Designing a minibinder against CsiV

A lone tyrosine marks the binding site on CsiV, a peptidoglycan-binding protein from Alteromonas. Every structure and outcome here is computed, so a change in binding is a prediction rather than a measurement.

Target: MLLTFFLMAGSIGSAFAHALPGSVLVFSENEDYLSFTITFSLEDLIIVEPKFESLANVESGTSPSKKALTALRHYIEAHVALSQTSRPLPIRLINATLTEANNEHVGTYSQIELQLVSTPIKPTRTFPLSLKYDALMHEIRSHRVTVYWQNDDVDDIEPLTGVVDFGYRMVDGNPQTYEIAHP

Starting binder: QSLFEALEEAKARYPNNPEAAIAAFIEYVDNQKEAIKAAGSEDTEEELEEIDDEMDELIDDYMEESQ

The two are predicted to dock like this:
Amino acid sequence: MLLTFFLMAGSIGSAFAHALPGSVLVFSENEDYLSFTITFSLEDLIIVEPKFESLANVESGTSPSKKALTALRHYIEAHVALSQTSRPLPIRLINATLTEANNEHVGTYSQIELQLVSTPIKPTRTFPLSLKYDALMHEIRSHRVTVYWQNDDVDDIEPLTGVVDFGYRMVDGNPQTYEIAHP
Amino acid sequence: QSLFEALEEAKARYPNNPEAAIAAFIEYVDNQKEAIKAAGSEDTEEELEEIDDEMDELIDDYMEESQ
């Protein structure tokens, strides 16, 4: 028992190098609308939602089938919400792309890049935006989220502006909301 | 106005920007959904599901065409 526990604990520790990166959100303010991307590991998605296992067969650099995109849309829109001054903003997942990424701790891994659009930005809407996000985190509590704004300029110094970095937190039975300030 | 016609108007407004057209279209659909909720009929949940399904089909077809 103790030896088995020690070996499992050692193996668990090694396997839990927390190797795969968390979610990255990149917001873009366009002239007439808001868009954003969500990027996270495919392996973590499959762990959380095994029905997505077939995505592992999609060629890197390509998009999944329409049926798989529909399933992704339902999942993402259940776990991601935007609001402004307590008013919900409609969002829609419009595309997904399988890619490969590299991390110094894990090497090469598969990730999925999700493209979302929201409503047009209007003068009556003020920042900050409020984000609820618990995709993957609802089952992988160590999963972290990093949020950026895409800078408007083709400035070669800083393409992204950091906004917030957070982990899993519940407030009164709901995921905590986070403010996304205008850059 | 039908959802098909609303998307065609959005596409005409943003002929070179499918994302902008989709954003305008989902705002139109969101306004229609608010009107459905405000009407408060017995069929509200069914109508909301139907409009979501039609919206998703139209958006997916448009994105496929834009590829």

The binder's second helix lies against that tyrosine, Tyr33, and the target's nonpolar Pro90, Ile94 and Val117. Its third helix presents acidic side chains to the target's Lys66, Arg73 and Arg92. Each mutant is made from and compared with the working design, the best so far.

Q: What does D52V/D60R do in the third helix?

A: Computed binding goes down sharply. Binder Asp52 has no steady partner, but Asp60 touches target Lys66 and forms a salt bridge with Arg73. An arginine there would plausibly be repelled, though the mutant has no reliable pose to inspect.

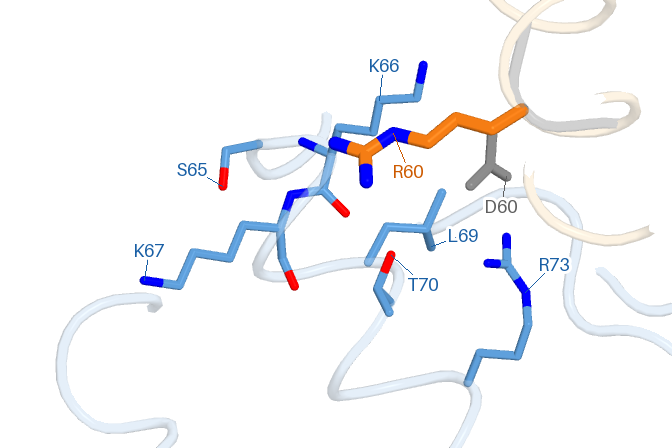
D60R overlaid on the earlier pose near target Lys66 and Arg73, with the old side chain gray, the new one orange and target residues blue. Only one of the repeated predictions is pictured each time, with dashes for its possible hydrogen bonds; the text counts only contacts that most of the models share.

Q: How does A20V/I26M fare in the second helix?

A: It underperforms badly in silico. Binder Val20 still meets target Tyr33, while Met26 trades target Pro90 and Ser118 for Ile91. Binder Tyr14 also loses its hydrogen bond to target Asp32, suggesting that the new shapes disturb the helix's seating.

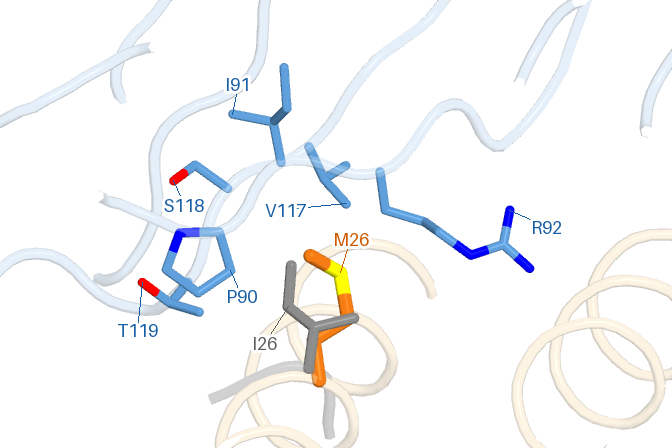
I26M with target Pro90, Ile91, Arg92 and Val117.

Q: What about N17I/D60S, in a loop and the third helix?

A: The calculation strongly disfavors it and finds no dependable pose. Binder Asn17 only grazes target Tyr33, whereas serine at 60 cannot keep the salt bridge to target Arg73. The lost charge may matter, but either mutation could be responsible.

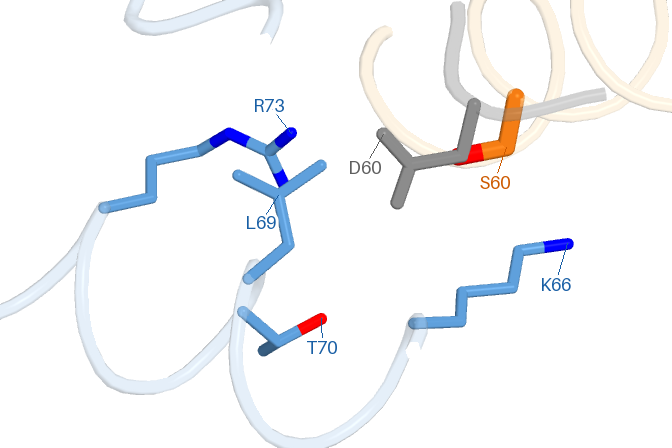
D60S overlaid on the earlier pose near target Lys66 and Arg73.

Q: What follows from D52E/D56N in the third helix?

A: Computed binding is about level, and the starting design stays. Binder Asn56 replaces a salt bridge to target Arg92 with a hydrogen bond, while Glu52 approaches the like-charged target Glu77. Binder Ala23 gains contact with target Val117. Small gains and losses may cancel.

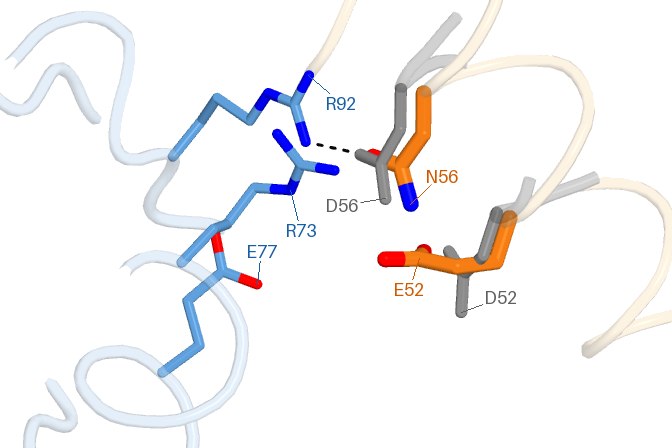
D52E/D56N with target Arg73, Glu77 and Arg92.

Q: How does N17V/I59T compare?

A: It is predicted to bind far more weakly, with no trustworthy pose. Binder Ile59 rests against target Arg92, and the smaller, polar threonine may cover that side chain poorly. Its effect cannot be separated from the loop mutation's.

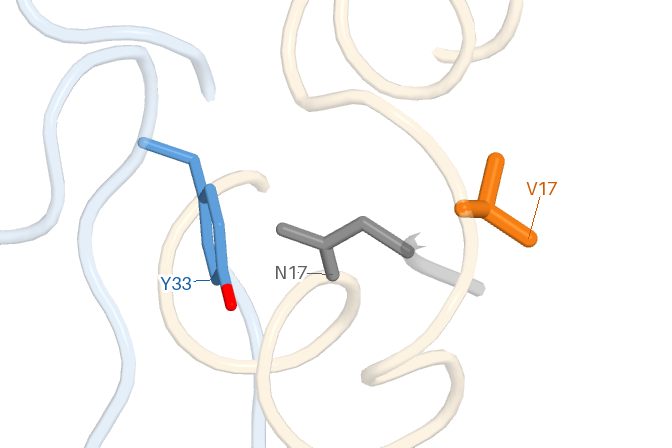
N17V overlaid on the earlier pose beside target Tyr33.

Q: What does E27K do in the second helix?

A: Computed binding goes up, and this becomes the working design. Binder Glu27 touches target Thr119 and Pro120 and pairs with Lys122 and Arg125, whereas Lys27 keeps only Thr119. Binder Ala23, however, gains contact with target Val117 and a backbone hydrogen bond to Thr119. Closer seating of the helix may outweigh the lost salt bridges.

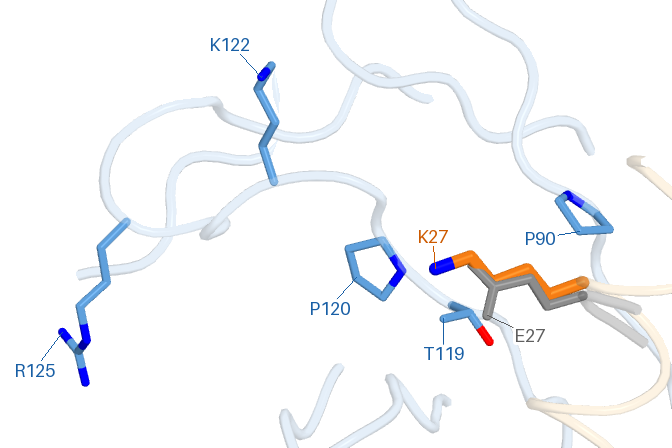
E27K with target Thr119, Pro120, Lys122 and Arg125.

Q: What comes of E19Q/M63F, one mutation in each contacting helix?

A: The calculation rates it about the same, so neither mutation is kept. Binder Gln19 preserves glutamate's hydrogen bond to target Tyr33 and its packing, suggesting that the charge is dispensable. Phenylalanine at 63 meets target Asn95 instead of Ile94. Contacts elsewhere, including binder Asp60's salt bridge to target Arg73, disappear without evident net cost.

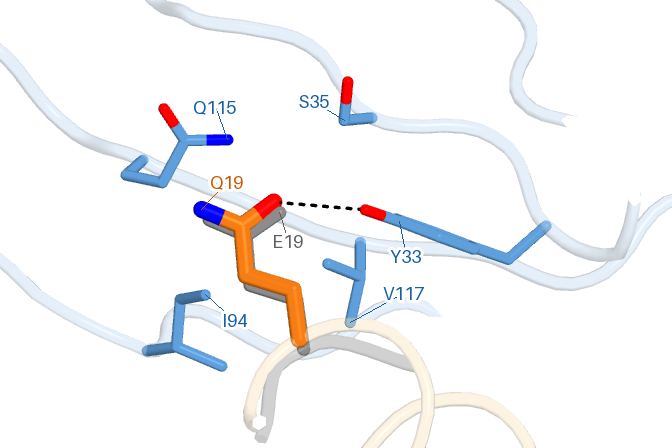
E19Q with target Tyr33, Ile94 and Val117.

Q: And E19L alone?

A: It underperforms in silico. Binder Leu19 still lies against target Tyr33, Ile94 and Val117, without the hydrogen bond. Binder Ala23 and Ile26 lose contact with target Val117 and Ile91 respectively, although binder Asp61 gains a salt bridge to target Lys66. A bulky nonpolar group here may unsettle packing farther along the helix.

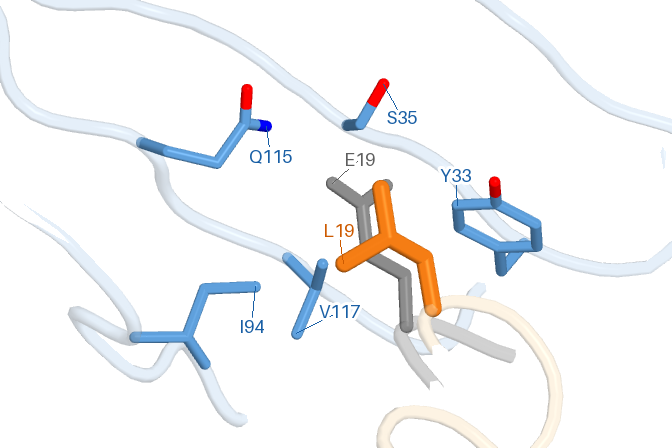
E19L with target Tyr33, Ile94 and Val117.

Q: How does I59K/M63F fare in the third helix?

A: Computed binding falls steeply, and no reliable pose emerges. Binder Lys59 would put a positive charge where isoleucine lies against target Arg92. Repulsion is a reasonable suspect, since M63F is tolerated in an earlier pairing, but I59K is not tested alone.

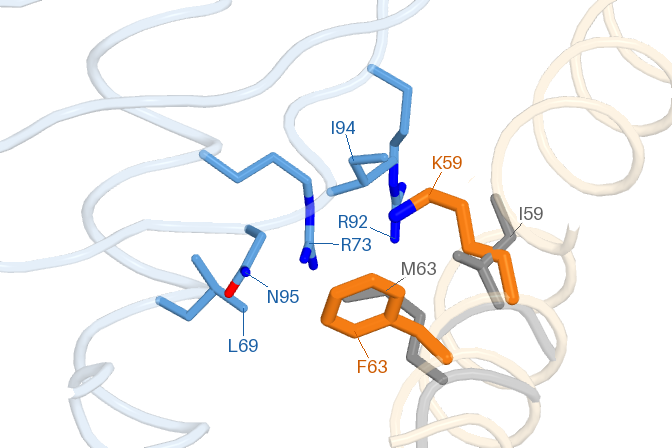
I59K/M63F overlaid on the earlier pose near target Arg92, Ile94 and Asn95.

Q: What does N17V do by itself?

A: It is strongly disfavored by the calculation, which cannot place the binder with confidence. Binder Asn17's faint contact with target Tyr33 does not explain this. Asparagine adopts backbone shapes that valine resists, so it may support the loop before the second helix. The earlier Asn17 mutants may share this problem.

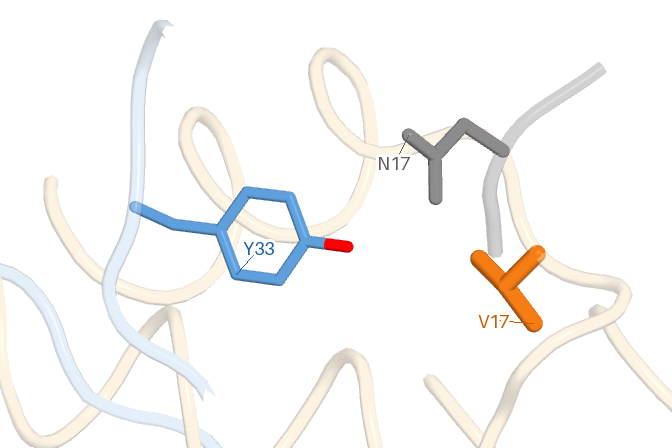
N17V overlaid on the earlier pose next to target Tyr33.

Q: What about N17L/A20V?

A: Much weaker binding is predicted, again with an uncertain pose. The binder loses its loop asparagine and gains bulk where Ala20 meets target Tyr33. A distorted loop, crowding or both could account for it.

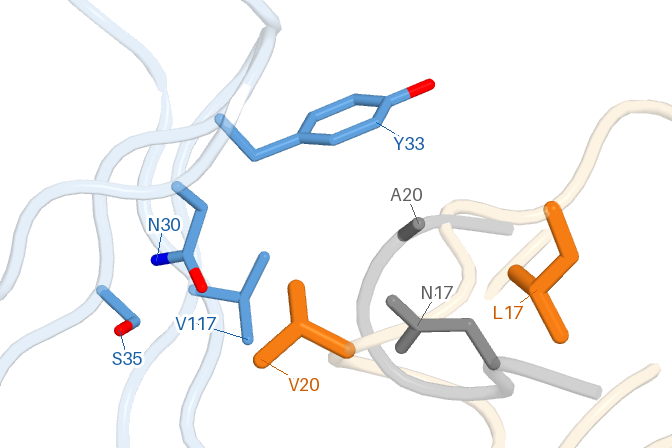
N17L/A20V with target Asn30, Tyr33 and Val117.

Q: What does E19P/D30F do in the second helix?

A: It outperforms the working design in silico and replaces it. Binder Pro19 touches target Tyr33 and Ile94, giving up the hydrogen bond and the Val117 contact. Binder Phe30 reaches target Pro88 as well as Pro90. Proline may steady the helix's first turn, and an aromatic ring suits the target's prolines, but the credit cannot be divided.

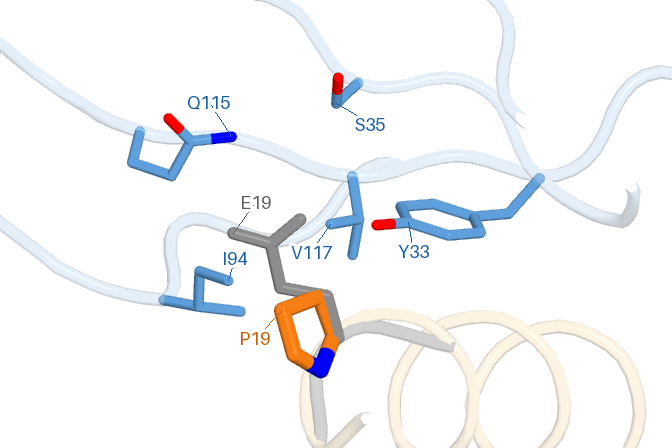
E19P with target Tyr33, Ile94 and Val117.

Q: How does F30H/D56N compare?

A: It is predicted to bind more tightly, and both mutations are carried forward. Binder His30 keeps target Pro90 but releases Pro88. Binder Asn56 exchanges salt bridges to target Arg73 and Arg92 for packing against the first and a hydrogen bond to the second. Binder Ala23 loses its hydrogen bond to target Thr119. These contacts do not readily explain the gain, though a neutral amide may be cheaper to bury than a carboxylate.

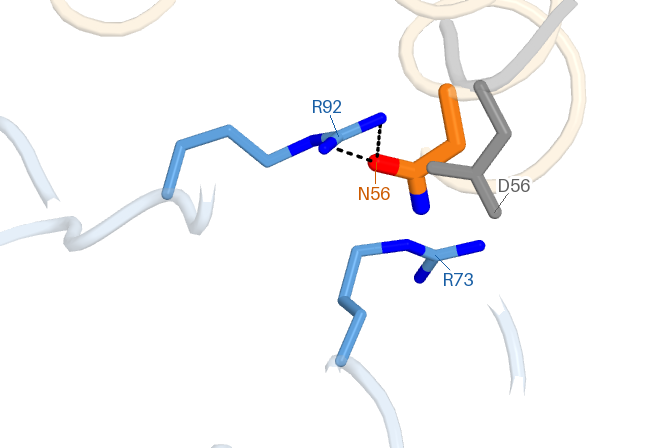
D56N with target Arg73 and Arg92.

Q: What follows from I59V/D60Q?

A: Computed binding drops a long way. In the working design, binder Ile59 lies against target Arg92, while Asp60 now pairs with that arginine and touches target Lys66. The mutant docks differently, with Val59 on target Leu160 and Gln60 on target Ile157. Less bulk and charge may together loosen the original arrangement.

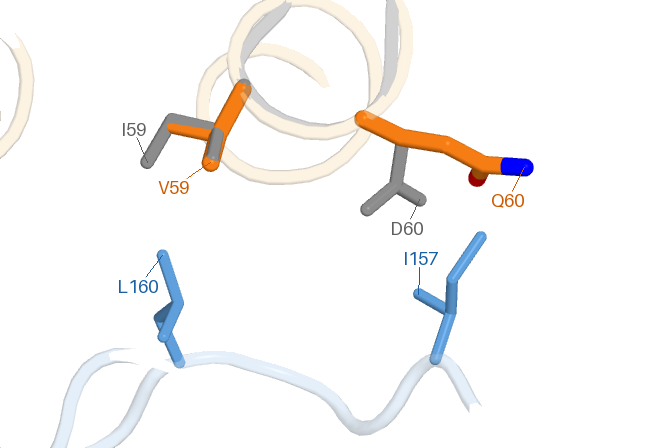
I59V/D60Q near target Ile157 and Leu160, with the old binder overlaid on the new pose.

Q: What does A20L do alone?

A: It underperforms by a wide margin in silico. Binder Leu20 still touches target Tyr33, but binder Pro19 loses that ring and binder Tyr14 loses its packing against target Asp32. The larger side chain probably acts as a wedge, which also fits both mutants containing A20V.

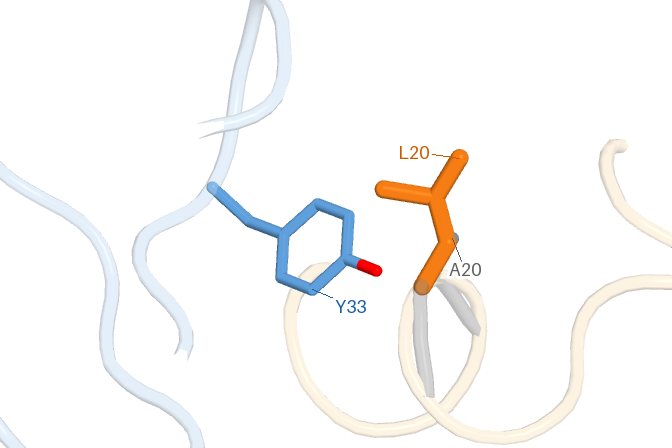
A20L beside target Tyr33.

Q: How does P19M/N56D fare?

A: The calculation heavily disfavors it. Binder Met19 keeps target Tyr33 and Ile94, and Asp56 regains a salt bridge to target Arg92. Yet binder Ile22 and Ala23 part from target Ile94 and Val117 respectively. This resembles the disturbance with leucine at 19, although the restored charge may contribute.

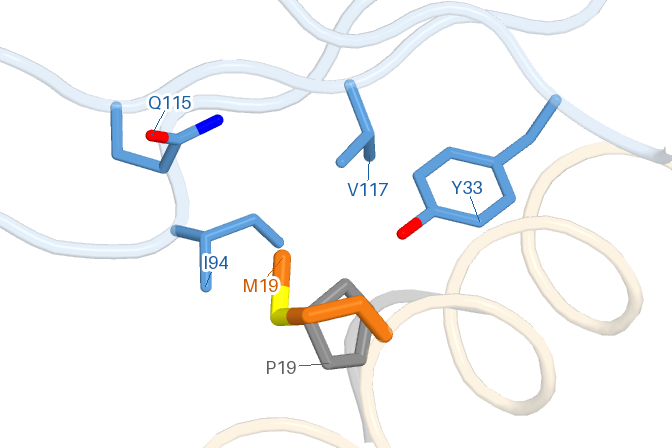
P19M with target Tyr33, Ile94 and Val117.

Q: What comes of A23S/I59L?

A: It is predicted to bind more weakly and is set aside. Binder Ser23 keeps target Tyr33 but loses Val117, while Leu59 still meets target Arg92. Binder Ile22 gains contact with that arginine, and binder Asn56 gains a hydrogen bond to target Arg73. A hydroxyl may suit the nonpolar patch poorly, though leucine's shape could also matter.

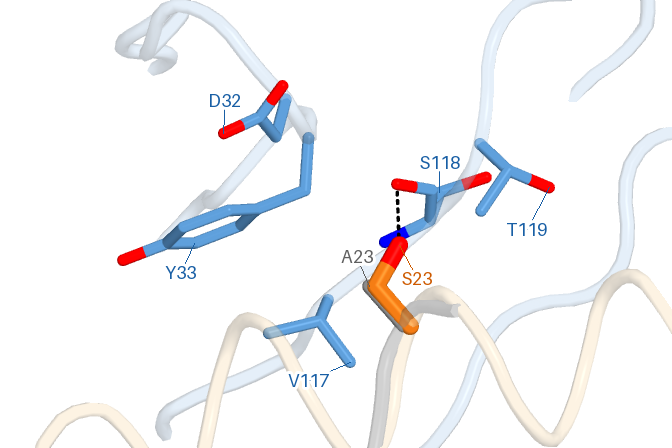
A23S with target Tyr33, Val117 and Thr119.

The best design overall carries E19P/E27K/D30H/D56N. Its modelled interface is confident, and it is predicted to bind far more tightly than the start.

Final binder: QSLFEALEEAKARYPNNPPAAIAAFIKYVHNQKEAIKAAGSEDTEEELEEIDDEMNELIDDYMEESQ

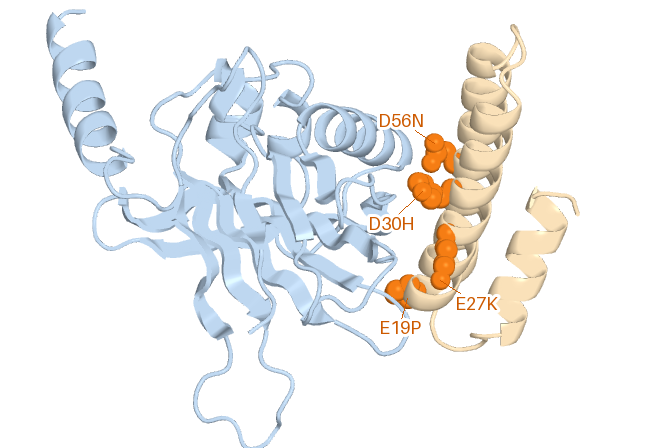
The whole final complex, with the target pale blue, the binder pale orange and side chains that differ from the start as orange spheres.

The predictions favor a second helix seated closely against target Tyr33, Ile94 and Val117, using compact binder residues Pro19, Ala20 and Ala23 alongside nonpolar Ile22 and Ile26. Around this patch, binder Tyr14 hydrogen-bonds to target Asp32, binder Lys27 meets target Thr119, and binder His30 lays a ring on target Pro90. On the third helix, they favor neutral Asn56 and nonpolar Ile59 against target Arg92, acidic Asp60 and Glu64 toward target Arg92 and Lys66, and Met63 on target Ile94. Support for these third-helix choices comes only from paired mutations or modelled contacts.

The predictions disfavor replacing binder Asn17 with a nonpolar residue, enlarging Ala20, or putting leucine or methionine at 19. Less certainly, they disfavor changing binder Ile59, making Ala23 polar or removing the charge of Asp60. Close fit appears to count for more on this target than forming every available salt bridge.